# Reshaping a nanobody against an Amphi-Trp domain

The surface covered by this nanobody consisted of one face of a helix, a short loop and the strand that followed, offering a mix of charged side chains, hydrophobic patches and exposed backbone. It belonged to an Amphi-Trp domain-containing protein from Actinomycetota.

Target sequence: MSEKLFEHESEESMSREQAAARLRDLADALERQNKVRVQSSETDVVVDVPDHVGYEYEIEVKQGGKSEIEVKIFWK

Starting nanobody: QVQLQESGGGLEQPGGSLRLSCATSGVELDLLIVGWYRQAPGKQRELVATFTNLRTAKYADFVEGRFTISRDNAKNTVYLQMNGLRPEDTAVYYCHAAEYYLSPGSFTHYWGQGTQVTVSS

Predicted starting complex, target first:
């Protein structure tokens, strides 16, 4: 049984171009740093990202429903 | 609040050396992407050196192996060792830092006040 140490979620509506800019910055951060900082209500949480990660993606297209592109970056 | 303060500029002769320092505060240095830019009169600000990751640096072509960027995380200080100085290196040199928060998922950029480097002809 794994233990969850931290979780943060956020959802926003924005243009496709704004989403692309967000992804570009995330990519730059992952490439150039080994840490990612997430603001919490009282203090920042710093997450170390190791040199080797898993990369997974899924695209799902639905008629009359939510279509999405999902990208996961994961490690143990 | 991230603050950057440059020092070490001055007047040098061609072929001389200078070491620029950038004291950072407000955030630990290993949480920042840092680098050096310069701006000569009448020109746009241009990259001199930055880290592509915590151990690897990238330099503008005009550096031609003469400058070295380094960092001391314990002192929260970034350095630019400038050797083989040329008159065309005359410019204001700026320390730059970029801070990333996953939420909202963008960088905030910070600049120092600049330090003048002048290389006599």
């Amino acid at each position: 049984m794994s233990e969850k140490l931290f979780e943060h979620e956020s959802e926003e509506s924005m243009s496709r171009e704004q989403a692309a800019a967000r992804l570009r910055d995330l990519a730059d951060a992952l490439e150039r740093q080994n840490k990612v900082r997430v603001q919490s209500s009282e203090t920042d949480v710093v997450v170390d990202v190791p040199d080797h990660v898993g990369y997974e993606y899924e695209i799902e297209v639905k008629q009359g429903g939510k279509s999405e592109i999902e990208v996961k970056i994961f490690w143990k | 609040q991230v603050q950057l303060q440059e020092s070490g500029g001055g007047l040098e002769q061609p072929g001389g050396s200078l070491r620029l320092s950038c004291a950072t505060s407000g955030v630990e240095l290993d949480l920042l992407i840092v680098g050096w830019y310069r701006q000569a009169p009448g020109k746009q600000r241009e990259l001199v050196a930055t880290f592509t990751n915590l151990r690897t640096a990238k330099y503008a072509d005009f550096v031609e192996g003469r400058f070295t960027i380094s960092r001391d995380n314990a002192k929260n200080t970034v350095y630019l060792q400038m050797n083989g100085l040329r008159p065309e290196d005359t410019a204001v040199y700026y320390c730059h830092a970029a801070e990333y928060y996953l939420s909202p998922g963008s960088f905030t950029h910070y600049w120092g006040q600049g330090t003048q480097v002048t290389v006599s002809s």

All structures and outcomes here came from computational modelling and remain untested predictions. Residues are numbered sequentially along each chain, not by an antibody scheme. Each round mutated the baseline, the best design up to that point, and was compared with it.

## 1. Leu31Ser/Gly105Arg

With Leu31Ser/Gly105Arg in the sequence, predicted affinity was far lower. In CDR1, Leu31 had rested against the target's Lys35 and Val46, while Gly105 in CDR3 only grazed the helix. The variant could not be placed reliably, and either the lost hydrophobic bulk or an arginine near the target's Arg22 could have been responsible.

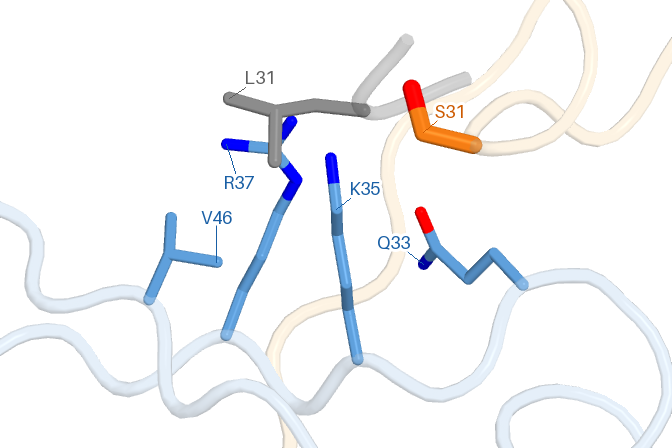
Leu31Ser beside target Gln33, Lys35, Arg37 and Val46, with the old side chain gray, the new one orange and target residues blue. In every panel, a dashed line is a polar contact in that particular model; the text goes by what most predictions agree on, which may be fewer bonds.

## 2. Leu31Glu/Tyr101Gln

Swapping in Leu31Glu/Tyr101Gln left a much weaker predicted binder, with no dependable binding mode. Tyr101 in CDR3 had lain against the target's Arg37, Gln39 and Asp44, hydrogen bonding to the last. Both mutations made a packing side chain more polar, which probably cost nonpolar contact.

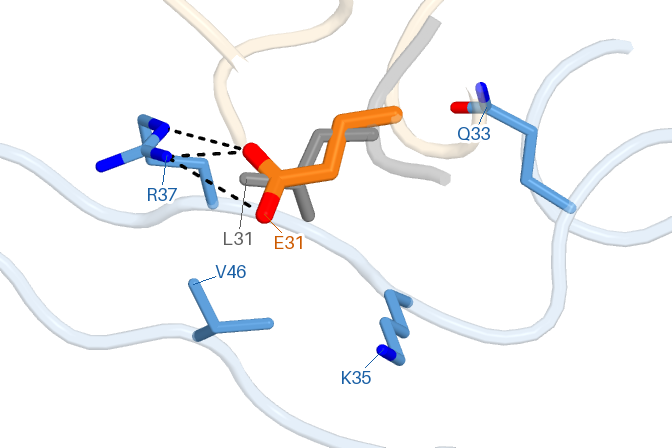
Leu31Glu with target Gln33, Lys35, Arg37 and Val46.

## 3. Ile33Leu/Leu54Arg/Tyr101Leu

Ile33Leu/Leu54Arg/Tyr101Leu was an upgrade to modelled binding and became the baseline. In CDR2, Leu54 had touched only the target's Asn34, whereas arginine also reached Arg32 and Gln33 and formed a salt bridge with Asp51. Leu33 in CDR1 preserved the packing on target Arg32 and Gln33, and Leu101 retained only the Arg37 contact. The binder's Thr52 gained a backbone hydrogen bond as Leu31 lost one. The new salt bridge plausibly helped, though it was not tested alone.

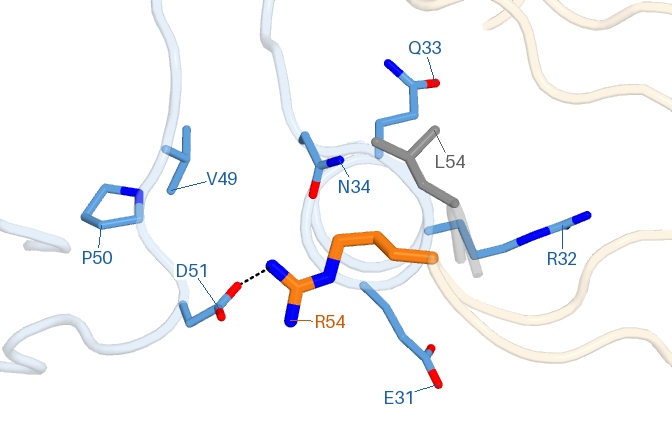
Leu54Arg with target Arg32, Gln33, Asn34 and Asp51.

## 4. Leu31Glu/Thr52Lys/Leu101Asp

Leu31Glu/Thr52Lys/Leu101Asp sharply weakened predicted affinity. Glu31 gave up leucine's packing on target Lys35 and Arg37 and scarcely reached Val46. Lys52 lost the backbone bond to target Arg32, and Asp101 left Arg37 for Gln39. Neither acid formed a salt bridge, suggesting that these basic target residues were more useful here as packing surfaces.

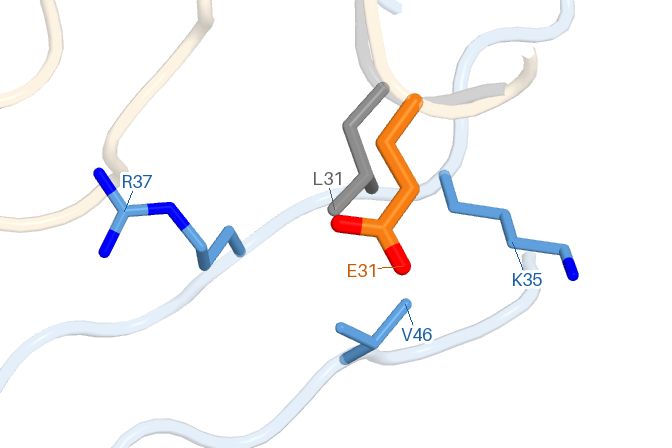
Leu31Glu with target Lys35, Arg37 and Val46.

## 5. Tyr100His/Leu101Asp/Phe107Tyr

With Tyr100His/Leu101Asp/Phe107Tyr, the nanobody was expected to bind far more loosely, and its position became uncertain. The two CDR3 aromatics had covered the helix, Tyr100 on target Asp25, Leu26 and Ala29, and Phe107 on Asp25, Asp28 and Ala29. All three replacements added polarity, which may have been costly to bury.

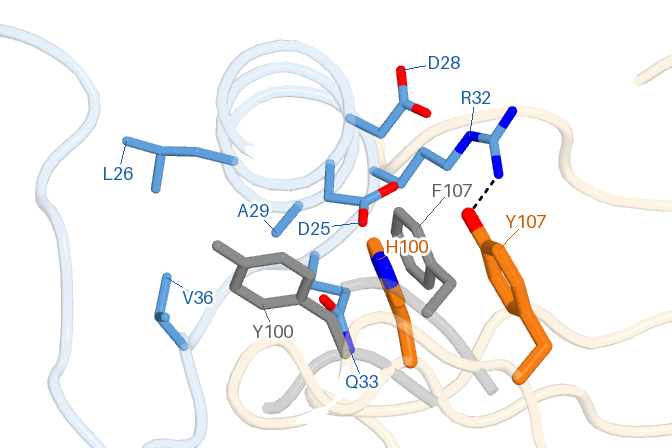
Tyr100His and Phe107Tyr with target Asp25, Leu26, Asp28 and Ala29.

## 6. Leu31Phe/Leu33Phe

Computed binding after Leu31Phe/Leu33Phe was much worse than the baseline's, and no convincing complex emerged. The leucines had flanked the target's short loop, one on Lys35, Arg37 and Val46, the other on Arg32 and Gln33. Since phenylalanine is also hydrophobic, size or shape was the likelier problem.

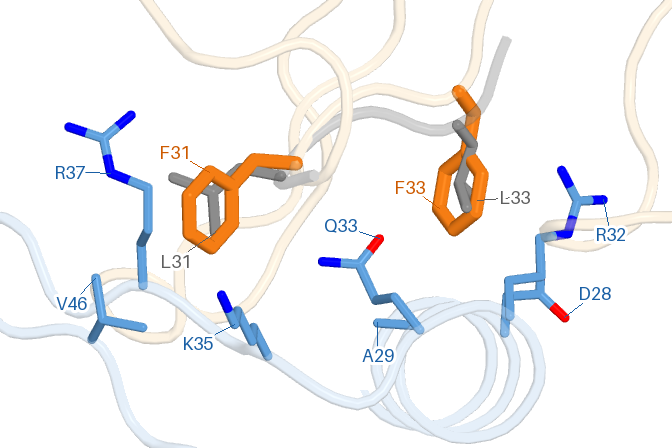
Leu31Phe and Leu33Phe with target Arg32, Gln33, Lys35 and Val46.

## 7. Leu101Pro/Leu102Tyr/Pro104Ile

Once Leu101Pro/Leu102Tyr/Pro104Ile was introduced, expected affinity fell steeply and the docking was unreliable. Leu102 had packed on target Val36 and Val38 while pairing backbone to backbone with Arg37, and Pro104 had made a backbone bond to Arg22. An adjacent proline or a bulkier ring could have disturbed that strand pairing.

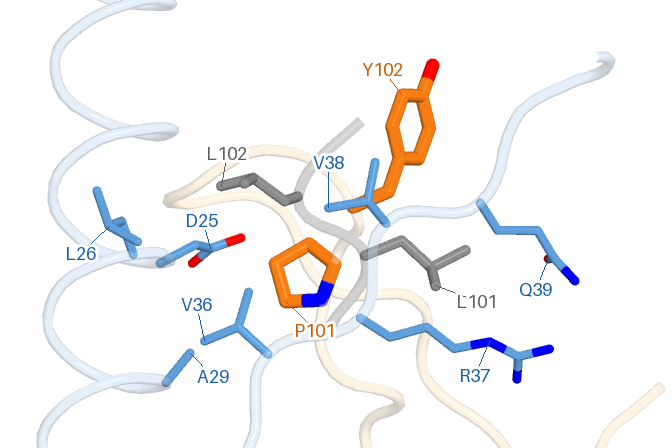
Leu102Tyr and Leu101Pro, laid onto the baseline pose, with target Val36, Arg37, Val38 and Gln39.

## 8. Leu33Tyr/Phe107Lys

Leu33Tyr/Phe107Lys made a far poorer predicted binder, without a well-defined orientation. Lysine might have complemented the target's Asp25 and Asp28, but it removed the ring that covered them and Ala29. Tyrosine may also have crowded the contact with target Arg32 and Gln33.

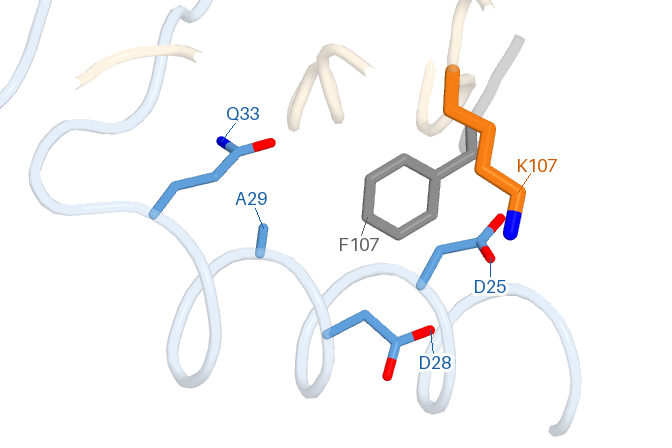
Phe107Lys with target Asp25, Asp28, Ala29 and Gln33.

## 9. Leu31Ala/Asn53Ser

Leu31Ala/Asn53Ser amounted to a large downgrade in modelled binding. Ala31 made a backbone bond to target Gln33 but lost all of leucine's packing, while position 53 in CDR2 remained marginal. Other CDR1 residues found new contacts, including a salt bridge from Glu28 to target Lys35, but Thr52 and Phe107 lost their backbone bonds. The missing leucine seemed the likelier cause.

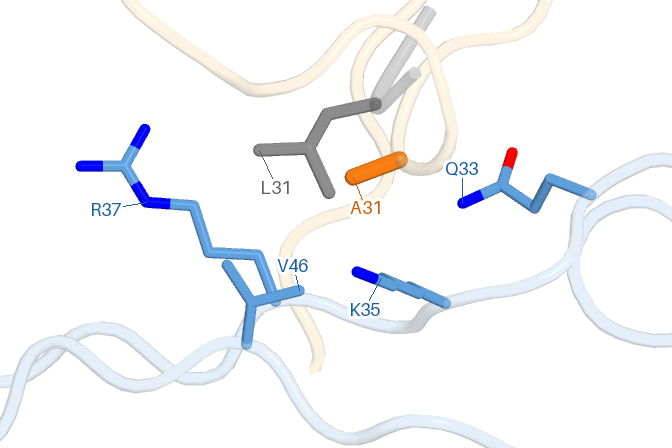
Leu31Ala with target Gln33, Lys35, Arg37 and Val46.

## 10. Leu33Arg/Phe107Asn

Leu33Arg/Phe107Asn greatly reduced predicted affinity and left the complex unresolved. Arginine put a positive charge where leucine had packed on target Arg32, and asparagine offered little cover for Ala29 on the helix. Either could have undermined the interface.

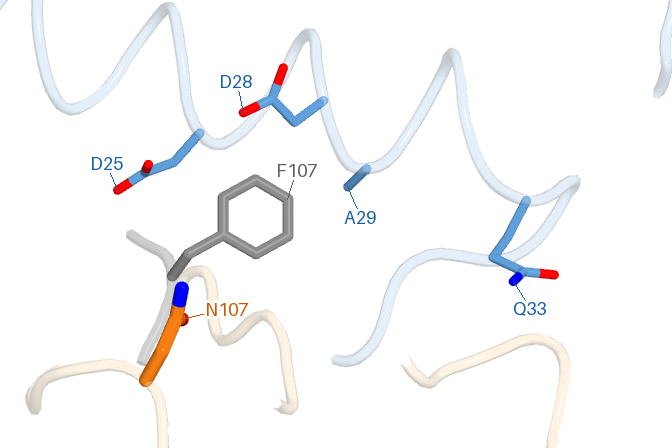
Phe107Asn with target Asp25, Asp28, Ala29 and Gln33.

## 11. Leu31Trp/Ser103Asn

Carrying Leu31Trp/Ser103Asn, the nanobody was modelled as binding much more loosely, with no trustworthy placement. Ser103 in CDR3 had only brushed target His8, Val38 and Gln39. Tryptophan may have been too large for the leucine's seat on Lys35, Arg37 and Val46, although the asparagine could also have contributed.

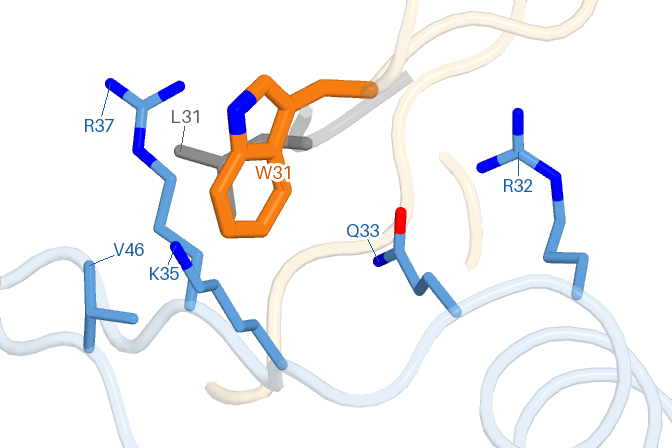
Leu31Trp with target Gln33, Lys35, Arg37 and Val46.

## 12. Arg54Val/Tyr100Phe/Leu101Val

Predicted binding after Arg54Val/Tyr100Phe/Leu101Val was about on par with the baseline, which was retained. Phe100 kept all of tyrosine's packing, suggesting that the hydroxyl was dispensable. Val101 touched target Gln39 as well as Arg37. Val54 lost the salt bridge to target Asp51, so that bridge was either modest in value or compensated for.

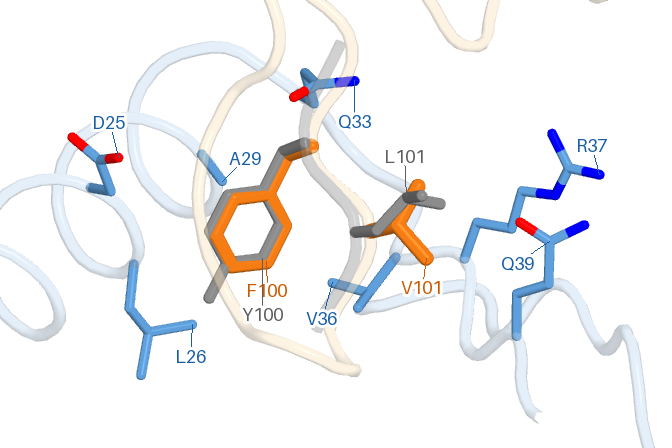
Tyr100Phe and Leu101Val with target Asp25, Leu26, Ala29, Arg37 and Gln39.

## 13. Pro104Arg/Ser106Thr

With Pro104Arg/Ser106Thr in CDR3, computed affinity was higher, and both were carried forward. The mutated residues' own contacts did not explain it: Arg104 lost proline's backbone bond to target Arg22, and position 106 stayed peripheral. Elsewhere, the binder's Ser103 gained a hydrogen bond to the backbone of target Gln39, Asp30 packed on target Lys35, and Thr52 lost its backbone bond. The loop may have settled differently.

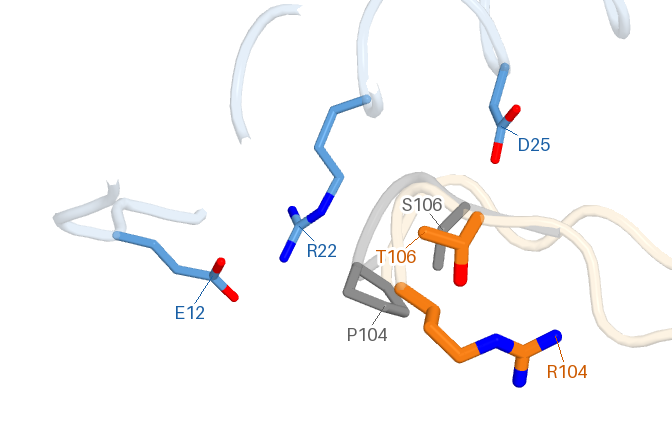
Pro104Arg and Ser106Thr with target Glu12, Arg22 and Asp25.

## 14. Thr50Trp/Ser103Asn/Phe107Asn

Substituting Thr50Trp/Ser103Asn/Phe107Asn gave a much weaker predicted binder. In CDR2, Trp50 held no stable contact, and the bonds from positions 50 and 51 to target Arg32 disappeared. Asn103 added contacts with target His8 and Val38, while Asn107 added a hydrogen bond to Asp25 but uncovered Asp28 and Ala29. The extra polar contacts apparently could not repay the losses.

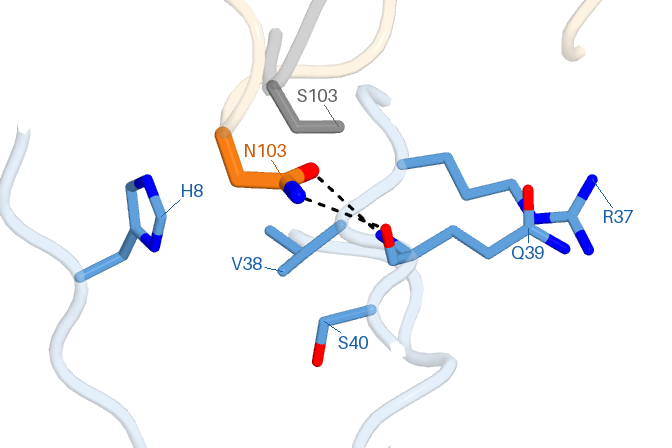
Ser103Asn with target His8, Val38 and Gln39.

## 15. Thr52Ser/Arg55Asp

Thr52Ser/Arg55Asp was a step up in expected binding and became the baseline. Position 52 stayed in only glancing contact, and Asp55 gave up arginine's salt bridge to target Asp51. The binder's Arg54 kept its own bridge and gained a backbone-to-backbone bond with target Arg32, so a subtle CDR2 adjustment may have been the benefit.

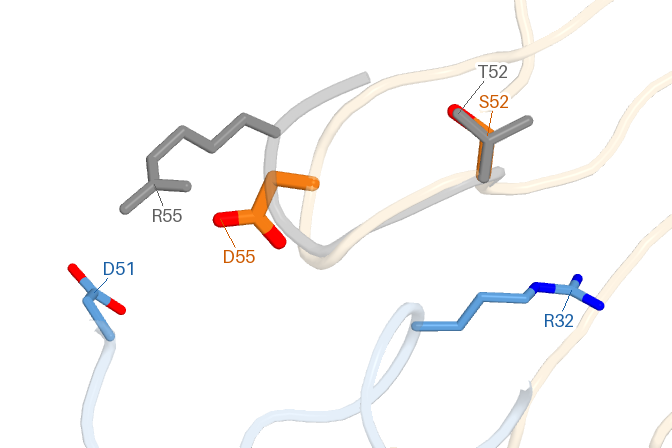
Thr52Ser and Arg55Asp with target Arg32 and Asp51.

## 16. Tyr100Arg/Leu102Met

Tyr100Arg/Leu102Met cut predicted affinity severely, leaving no credible docked structure. Arginine brought charge to where the ring had covered target Leu26 and Ala29, and the more flexible methionine may have fitted Val36 and Val38 less well than leucine.

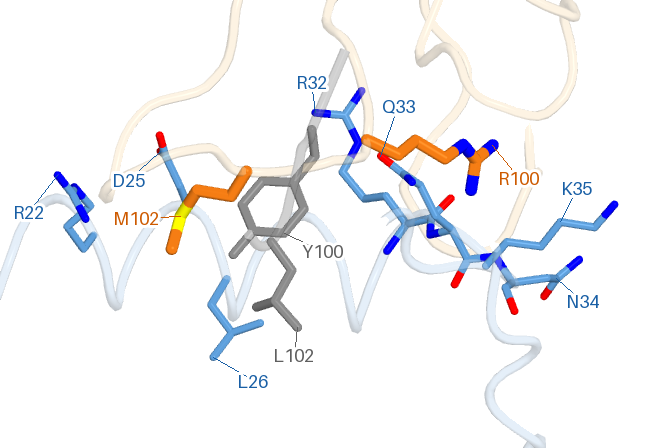
Tyr100Arg and Leu102Met, laid onto the baseline pose, with target Asp25, Leu26, Gln33 and Lys35.

## 17. Ser52Tyr/Arg54Pro/Thr106Asn

With Ser52Tyr/Arg54Pro/Thr106Asn, the nanobody was predicted to bind more tightly, and all three were kept. Where serine had hardly reached, Tyr52 packed on target Glu31 and Arg32, hydrogen bonded to Glu31 and made a backbone bond to Arg32. Pro54 surrendered arginine's salt bridge and backbone bond, and Asn106 stayed peripheral. The binder's Asn53 gained packing and Leu31 a backbone bond, while Asp30 lost its salt bridge and Thr50 its hydrogen bond. Tyrosine was the most plausible contributor, though it was never isolated.

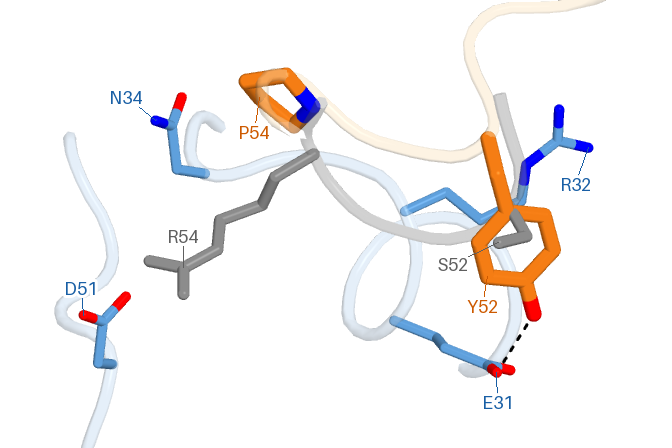
Arg54Pro and Ser52Tyr with target Glu31, Arg32, Asn34 and Asp51.

## 18. Pro54Asp/Tyr100Glu

Modelled binding after Pro54Asp/Tyr100Glu was far below the baseline's, and the binding mode was unclear. Pro54 had made little contact, so suspicion fell mainly on glutamate, which replaced the ring on target Leu26 and Ala29 with a negative charge beside Asp25.

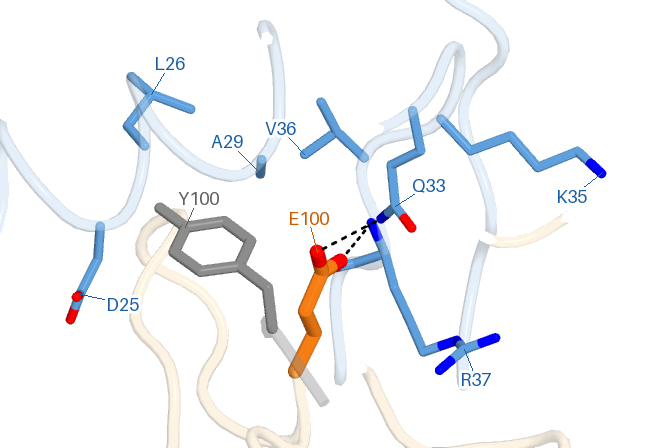
Tyr100Glu with target Asp25, Leu26, Ala29 and Val36.

## The best design

The round 17 design was best overall, with a confidently modelled interface and far better predicted binding than the start. It carried Ile33Leu/Thr52Tyr/Leu54Pro/Arg55Asp/Tyr101Leu/Pro104Arg/Ser106Asn.

Final sequence: QVQLQESGGGLEQPGGSLRLSCATSGVELDLLLVGWYRQAPGKQRELVATFYNPDTAKYADFVEGRFTISRDNAKNTVYLQMNGLRPEDTAVYYCHAAEYLLSRGNFTHYWGQGTQVTVSS

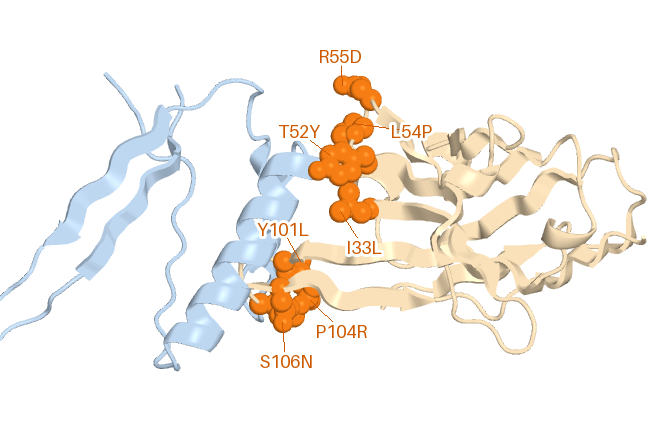
The final complex, with the target pale blue, the binder pale orange and side chains that differ from the start as orange spheres.

## What this target wants

Every round combined mutations, so individual preferences remained inferences. The predictions favored a hydrophobic CDR3 core: tyrosine or phenylalanine at 100 and phenylalanine at 107 over the target's helix, leucine or valine at 101 against its Arg37, and Leu102 on its Val36 and Val38, paired with the strand backbone. Alongside, the binder's Glu99 bridged to target Arg37 and Ser103 bonded to the Gln39 backbone.

In CDR1, they favored leucine at 31 and leucine or isoleucine at 33, and in CDR2, tyrosine at 52 against target Glu31 and Arg32. Binder positions 54, 55, 104 and 106 had more latitude, and salt bridges to target Asp51 appeared dispensable.

The predictions argued against aromatics at 31 or 33, a smaller residue at 31, and polar or charged replacements at 31, 33, 100, 101 or 107. Although this surface was rich in charges, the favored designs mostly covered it with well-fitted nonpolar side chains and bonded through backbone groups.